# A minibinder against a toxin-antitoxin repressor, side chain by side chain

The surface we want to cover has two parts: a helical face, where hydrophobic side chains sit among acidic ones, and a neighboring strand whose backbone is open to hydrogen bonding. It belongs to the cytotoxic translational repressor of a toxin-antitoxin stability system from Opitutae.

Here is the target: MESENAQTLSRRARGLYQVTFSDHSMRELNKLPVENQLDLVDKISNVTPAQLSEPDEAIGRFHREGITYYRVRAGDFRCYFEIKGDTLYAHYILHKNSLTDFIYRNKLPVTTETMVEQHKSFWKYLETLKKNDPS

And here is our starting minibinder, 71 residues long: SWEEVLEMIKENREILKKEEGKFSKEELARFKRELSKIERLVKMGYVSNVQYYKNIAEAIGKLIIEEIEAN

Structure prediction before any mutation:
């Protein structure tokens, strides 16, 4: 019988985060085409502390109500996560069109996805997606 | 268990080999890459949820069967 602790210790020894998905983000992940799921999981799994210390176009960093959130892109998909000790905790997974729809529906004069992600109302929208999850 | 997931991956590879003629070269390469990627992710323990790995292996198997049935 294999031990989950052995896999966790191996990742810790390599300096990588243990990846966990919230119930909501797991359900969203499972809706994606397999290729996109594997690409997203692979990208999240290779996030390093150095990358999070020096955010760039690949990884965004946002502060909201005392929590630091990060975003990674995988093709048309975006994953929003936080770091809890050795764990990368994925909260939300969205298609880029959801950001575009948000811009349109809220009549925002916006030029980039990062500007949308700075809006307080965007983060409230993400919270409604979790509350409306049919789980 | 993750042993079940590795066995599912092995079974999918056997199906690909057996039904090879029903796939284009591009389709074979894609499915082989997907199976290798999930095997790597399973062995490296990137995601701690064994059920997720089982679900993704099943999804790959379903796609393989769907392509076979599409002829």
């Amino acid at each position: 019988m294999e031990s989950e602790n052995a896999q966790t210790l191996s990742r810790r020894a390599r300096g990588l985060y243990q990846v966990t998905f919230s119930d909501h983000s797991m359900r969203e992940l499972n809706k994606l085409p397999v290729e996109n799921q594997l690409d997203l999981v692979d990208k999240i799994s290779n996030v390093t502390p150095a990358q999070l210390s020096e955010p760039d176009e690949a990884i965004g960093r946002f502060h909201r109500e005392g929590i630091t959130y990060y975003r990674v892109r995988a093709g048309d998909f975006r994953c929003y996560f936080e770091i809890k000790g050795d764990t990368l905790y994925a909260h939300y997974i969205l298609h880029k069109n959801s950001l575009t729809d948000f811009i349109y529906r809220n009549k925002l004069p916006v030029t980039t996805e990062t500007m949308v992600e700075q809006h307080k109302s965007f983060w409230k929208y993400l919270e409604t997606l979790k509350k409306n999850d049919p789980s | 268990s993750w042993e079940e997931v590795l066995e599912m991956i092995k079974e999918n590879r056997e199906i690909l080999k057996k039904e090879e003629g029903k796939f284009s070269k591009e389709e074979l390469a894609r499915f082989k890459r997907e199976l290798s990627k999930i095997e790597r992710l399973v062995k490296m323990g990137y995601v701690s949820n064994v059920q997720y790995y089982k679900n993704i292996a099943e999804a790959i198997g379903k796609l393989i069967i769907e392509e076979i049935e599409a002829n």

The binder's second helix lies across target Leu38, Val41 and Asp42. The loop after it follows the target strand around Val19, and the third helix reaches target Met26, Val34 and Gln37.

Every complex we discuss is a computed model, so every outcome is a prediction rather than a measurement. Each mutant is built on the current lead, the best design so far, and compared with it.

## The second helix and its partner, the third

We begin with M44S, which is predicted to be neutral. Binder Met44, at the end of the second helix, hydrogen-bonds through its backbone to target Arg14, whereas serine only grazes target Arg11 and Arg14. The methionine side chain seems to contribute little. The starting design remains the current lead.

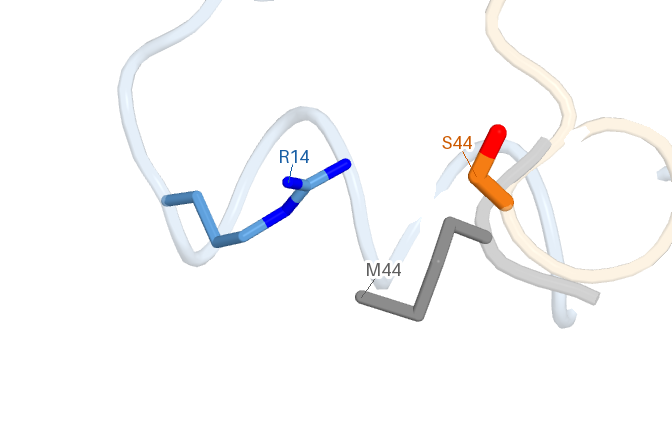
M44S beside target Arg14, with the old side chain in gray, the new one in orange and target residues in blue. Here and below, any dashes link polar atoms that lie close in one sampled model; only those that persist from model to model count as bonds in the text.

Next, I56K ranks lower. In the third helix, binder Ile56 rests against target Val34 and Gln37. The mutant cannot be placed reliably, so we can only infer that a charged side chain suits this partly hydrophobic spot poorly.

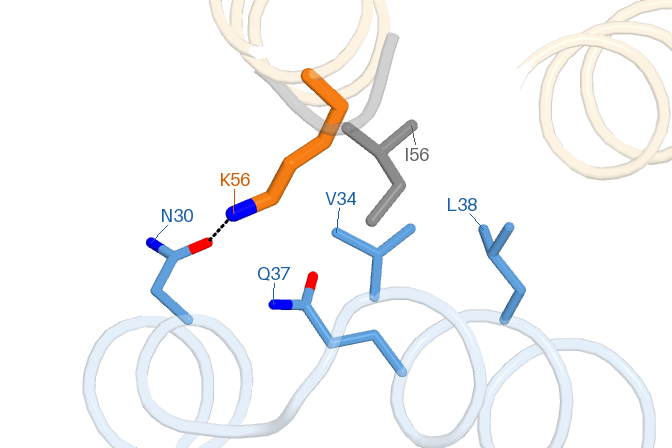
I56K with target Asn30, Val34, Gln37 and Leu38.

K37A is predicted to weaken binding. Binder Lys37, in the second helix, leans on target Leu38, a reminder that lysine has a long hydrocarbon stem beneath its charge. Alanine may be too short to reach, although the mutant's geometry is uncertain.

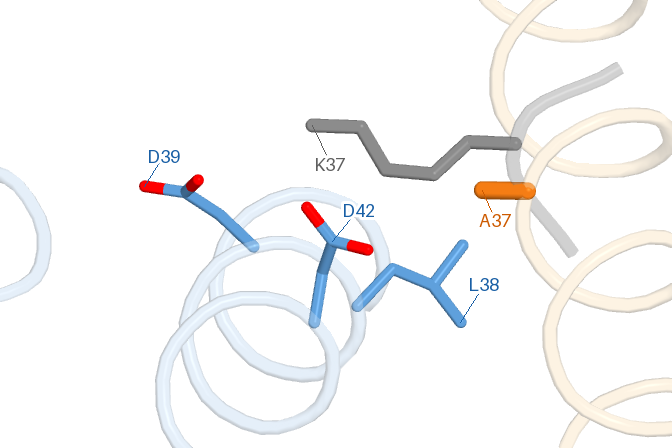
K37A with target Leu38, Asp39 and Asp42.

With R40K, the ranking hardly moves. Binder Arg40, a turn further along, forms a salt bridge with target Asp42. Lysine keeps the positive charge, but the model is too uncertain to say whether the bridge survives. We keep arginine.

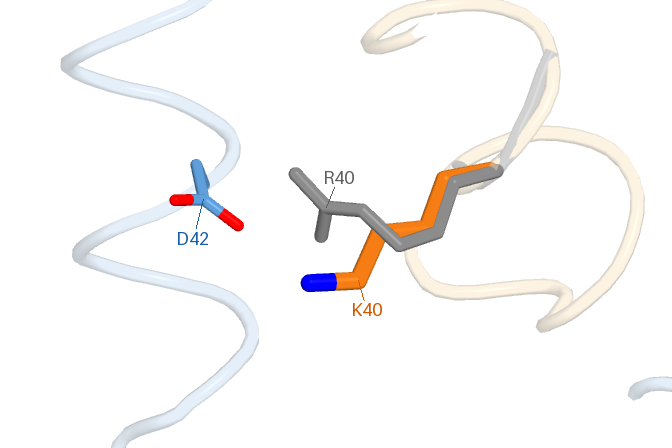
R40K opposite target Asp42.

The pair M44D+N55H is predicted to be neutral and is not carried forward. Before the edits, binder Met44 has its backbone bond to target Arg14, while binder Asn55, in the third helix, has no consistent partner. Neither replacement is positioned dependably, so contacts cannot explain the result.

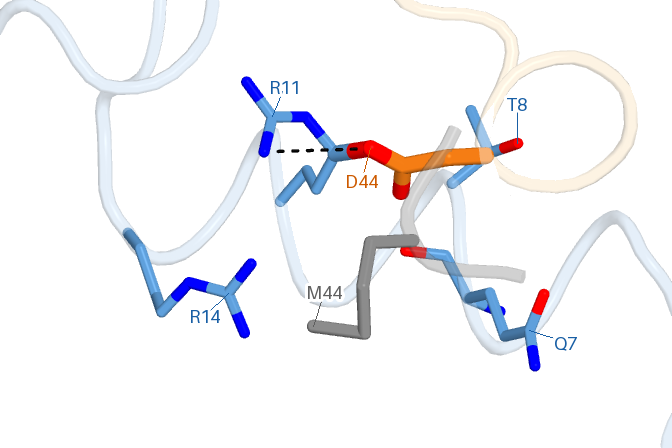
M44D with target Gln7, Thr8, Arg11 and Arg14.

E34D ranks level with the current lead. Binder Glu34, in the second helix, touches target Leu38 and sits near the like charge of target Glu35. Aspartate keeps the leucine contact, and binder Arg33 gains a salt bridge to target Glu35. That brings no evident advantage, and glutamate stays.

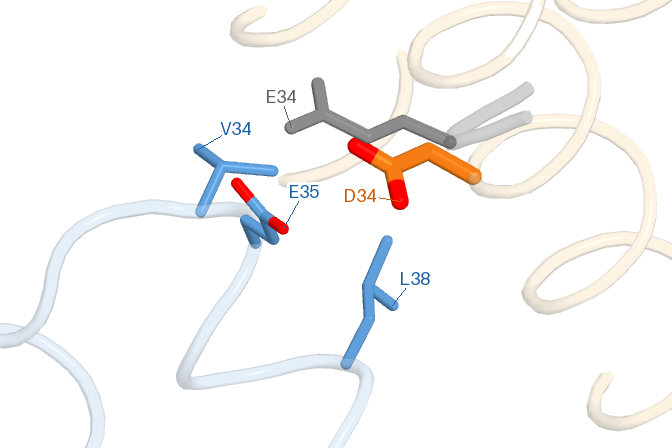
E34D with target Val34, Glu35 and Leu38.

M44W also leaves the ranking about where it is. Tryptophan lies against target Arg14, binder Tyr46 picks up target Leu16, and binder Ile56 loses target Gln37. Position 44 appears to tolerate very different side chains, and we retain methionine.

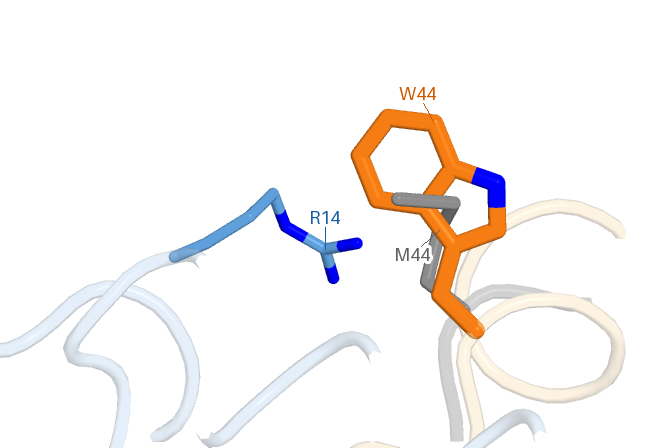
M44W beside target Arg14.

I38L ranks far higher. Binder Ile38, in the second helix, only brushes the target's own Leu38, whereas leucine settles against it. Binder Arg33 also gains a salt bridge to target Glu35, while binder Ile56 loses target Gln37. Each of those side effects appears in a neutral mutant too, so the likelier explanation is shape: moving the branch one carbon outward seems to improve the hydrophobic fit. This mutant becomes the current lead.

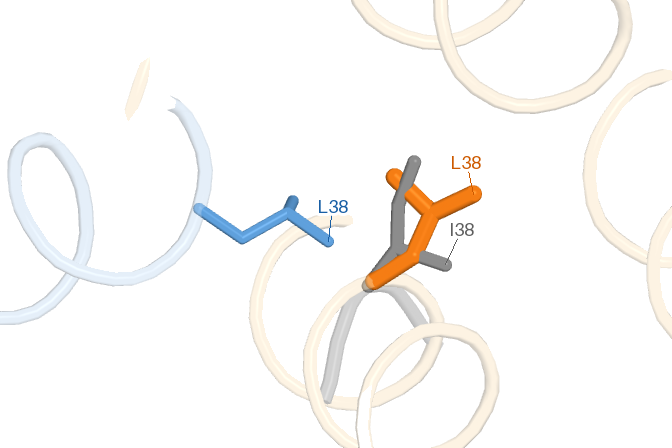
Binder edit I38L facing target Leu38.

K37M+I60T is predicted to be strongly deleterious. In the current lead, binder Lys37 contacts target Leu38 and Asp42 and forms a salt bridge with target Asp39. Binder Ile60, in the third helix, covers target Val34. The edits remove a charge and make a hydrophobic position smaller and more polar. Either could matter, and we have no trustworthy structure for the mutant.

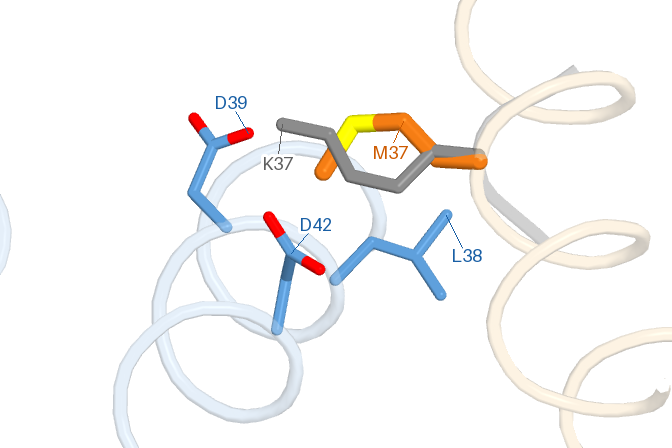
K37M with target Leu38, Asp39 and Asp42.

For R33L, the prediction is weaker binding. The salt bridge from binder Arg33, in the second helix, to target Glu35 disappears, and leucine finds no lasting contact. Binder Ile56 regains target Gln37, but that apparently does not make up for the lost charge pair.

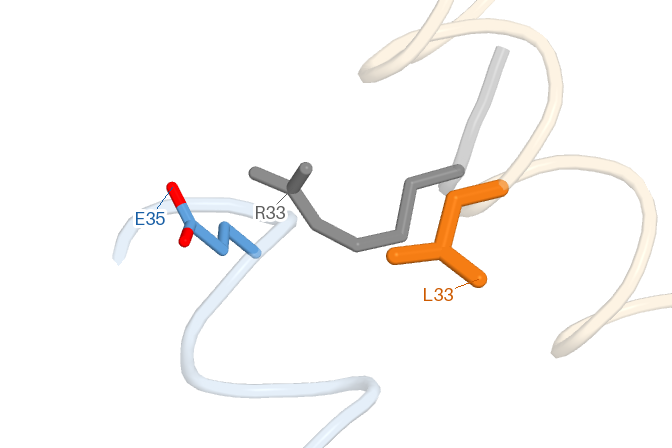
R33L near target Glu35.

L38Q+R40K ranks far lower. These edits alter the contact between binder Leu38 and target Leu38, and the bridge from binder Arg40 to target Asp42. The new arrangement is unresolved. Since R40K alone is neutral in the starting design, suspicion falls on putting polar glutamine in a hydrophobic contact, though a combined effect remains possible.

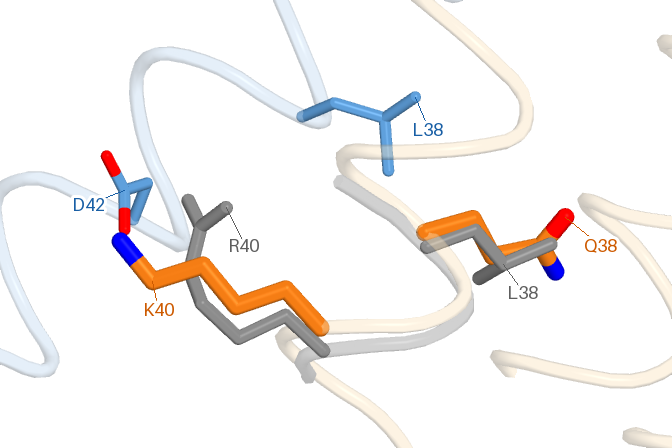
Binder edits L38Q+R40K with target Leu38 and Asp42.

L41I is predicted to be deleterious. Binder Leu41, late in the second helix, sits against target Val41 and Asp42, and so does isoleucine. Nearby, binder Met44 trades its contact with target Arg14 for a backbone hydrogen bond to target Arg11. These contacts do not clearly explain the drop.

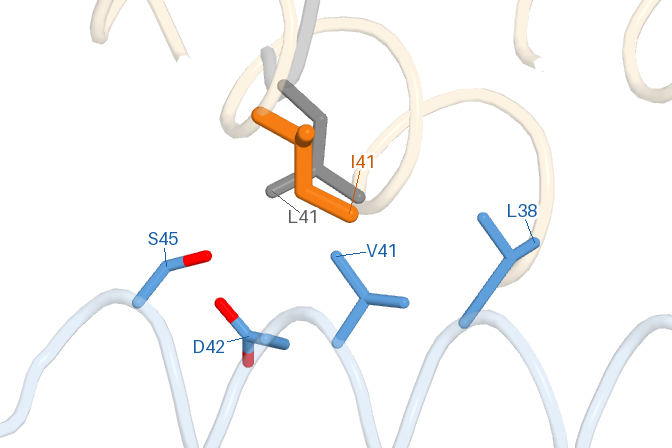
Binder edit L41I with target Leu38, Val41, Asp42 and Ser45.

## The loop along the target strand

S48H makes no appreciable difference to the ranking. Binder Ser48 touches target Gln18, while histidine only skims target Val19. The larger side chain seems to find nothing useful to do, and serine stays.

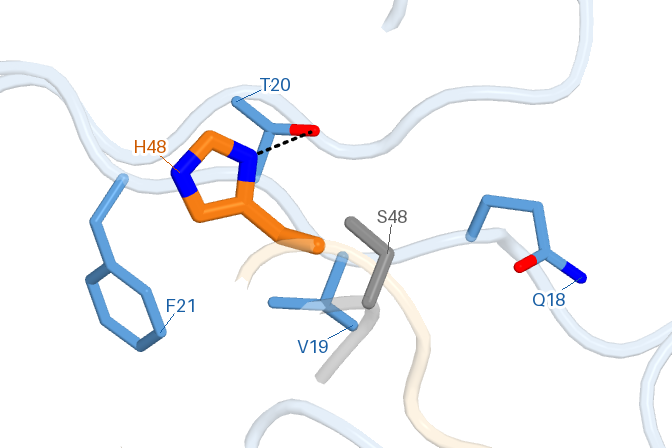
S48H along target Gln18, Val19, Thr20 and Phe21.

Y46W is predicted to be neutral as well. Like binder Tyr46, tryptophan contacts target Arg11 and Ser45 and pairs backbone to backbone with target Val19. It adds a backbone bond to target Gln18, while binder Met44 loses target Arg14. Either aromatic ring appears to serve, so the current lead still carries only I38L.

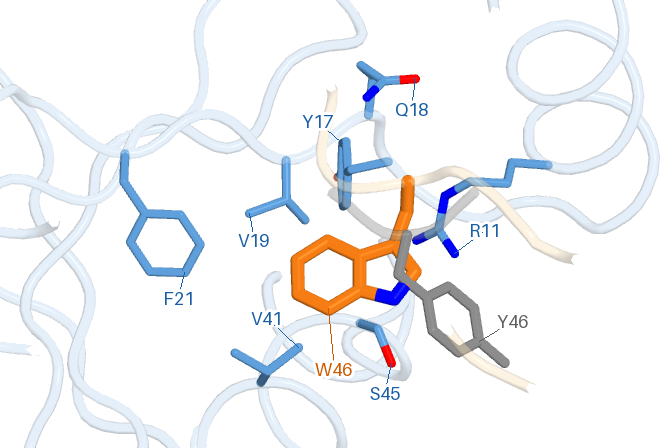
Y46W with target residues including Arg11, Gln18, Val19 and Ser45.

## Across the target's helices

W2K+E34Y is predicted to strengthen binding. In the first helix, binder Trp2 contacts target Glu4 and Gln7, whereas lysine scarcely reaches the latter. At binder position 34, tyrosine replaces the like-charge encounter with a hydrogen bond to target Glu35, and spreads over target Val34, Glu35 and Leu38. Binder Leu63 gains target Val34, and binder Met44 loses target Arg14.

Relieving repulsion while covering more surface is a plausible explanation, but neither edit is tested alone, so the credit belongs to the pair. Both enter the current lead.

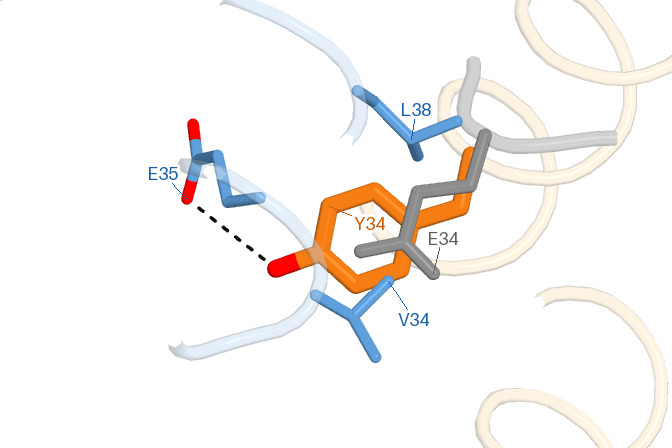
E34Y with target Val34, Glu35 and Leu38.

On this background, L41I ranks about the same as the current lead. Isoleucine keeps target Val41 but loses Asp42. Binder Asn49 gains target Met26, and binder Ile56 gains target Val34 and Gln37. Meanwhile, binder Lys37 gives up its contact and salt bridge with target Asp42, and binder Val47 loses target Val19. The gains and losses may cancel. We keep leucine, noting that the same edit can fare differently in different surroundings.

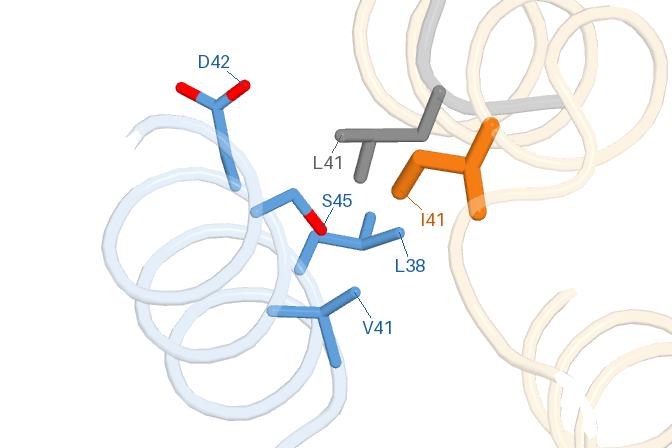
Binder edit L41I amid target Leu38, Val41, Asp42 and Ser45.

I56H is predicted to weaken binding greatly. In the current lead, binder Ile56 nestles against target Leu38, and the histidine mutant has no well-defined placement. Taken with the lysine result, this suggests that the site prefers an aliphatic side chain to a polar one.

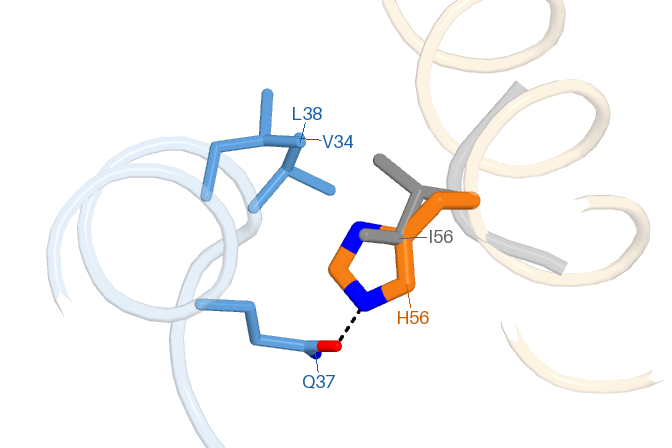
I56H with target Val34, Gln37 and Leu38.

Y52V is predicted to be strongly beneficial. Binder Tyr52, in the third helix, contacts target Leu29 and Val41 and hydrogen-bonds to target Gln37. Valine instead meets target Phe21 and Met26. Its neighbors engage too: binder Asn49 hydrogen-bonds to the backbone of target Phe21, binder Gln51 touches target Met26, and binder Asn55 hydrogen-bonds to target Asn30. The smaller side chain may let this whole stretch seat more closely. We carry the edit forward.

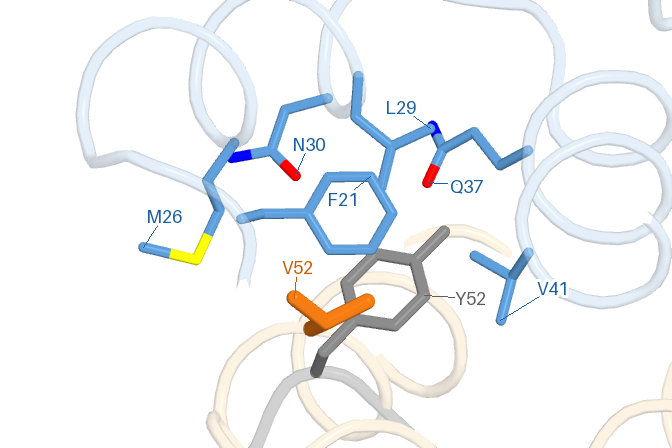
Y52V with target Phe21, Met26, Leu29, Asn30, Gln37 and Val41.

## The interface as a whole

The best design overall carries W2K+E34Y+I38L+Y52V. It ranks far higher than the start, and its interface is modeled with confidence.

Here is its sequence: SKEEVLEMIKENREILKKEEGKFSKEELARFKRYLSKLERLVKMGYVSNVQVYKNIAEAIGKLIIEEIEAN

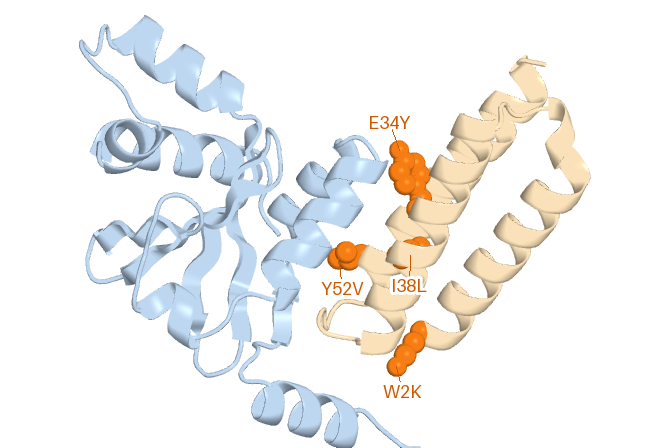
The final complex, with the target in pale blue, the binder in pale orange and side chains that differ from the start as orange spheres.

So what does this target want? The predictions favor well-fitted hydrophobic cover over target Val34, Leu38 and Val41, with leucine at binder position 38 and isoleucine at 56. Binder Leu41, Ile60 and Leu63 extend that cover, as does Tyr34, which is favored in company with Lys2. Against target Phe21 and Met26, they prefer compact valine to tyrosine at binder position 52.

Toward the target's acidic residues, they favor long, positive side chains at binder positions 33 and 37, and accept arginine or lysine at 40. Along the strand, the favored designs keep a backbone pairing with target Val19 and an aromatic residue at binder position 46, while positions 44 and 48 tolerate the replacements tried.

The changes to avoid in the binder, on these predictions, are polar side chains at 56 and probably 38, removal of the basic side chains at 33 and 37, and isoleucine at 41, which is neutral at best.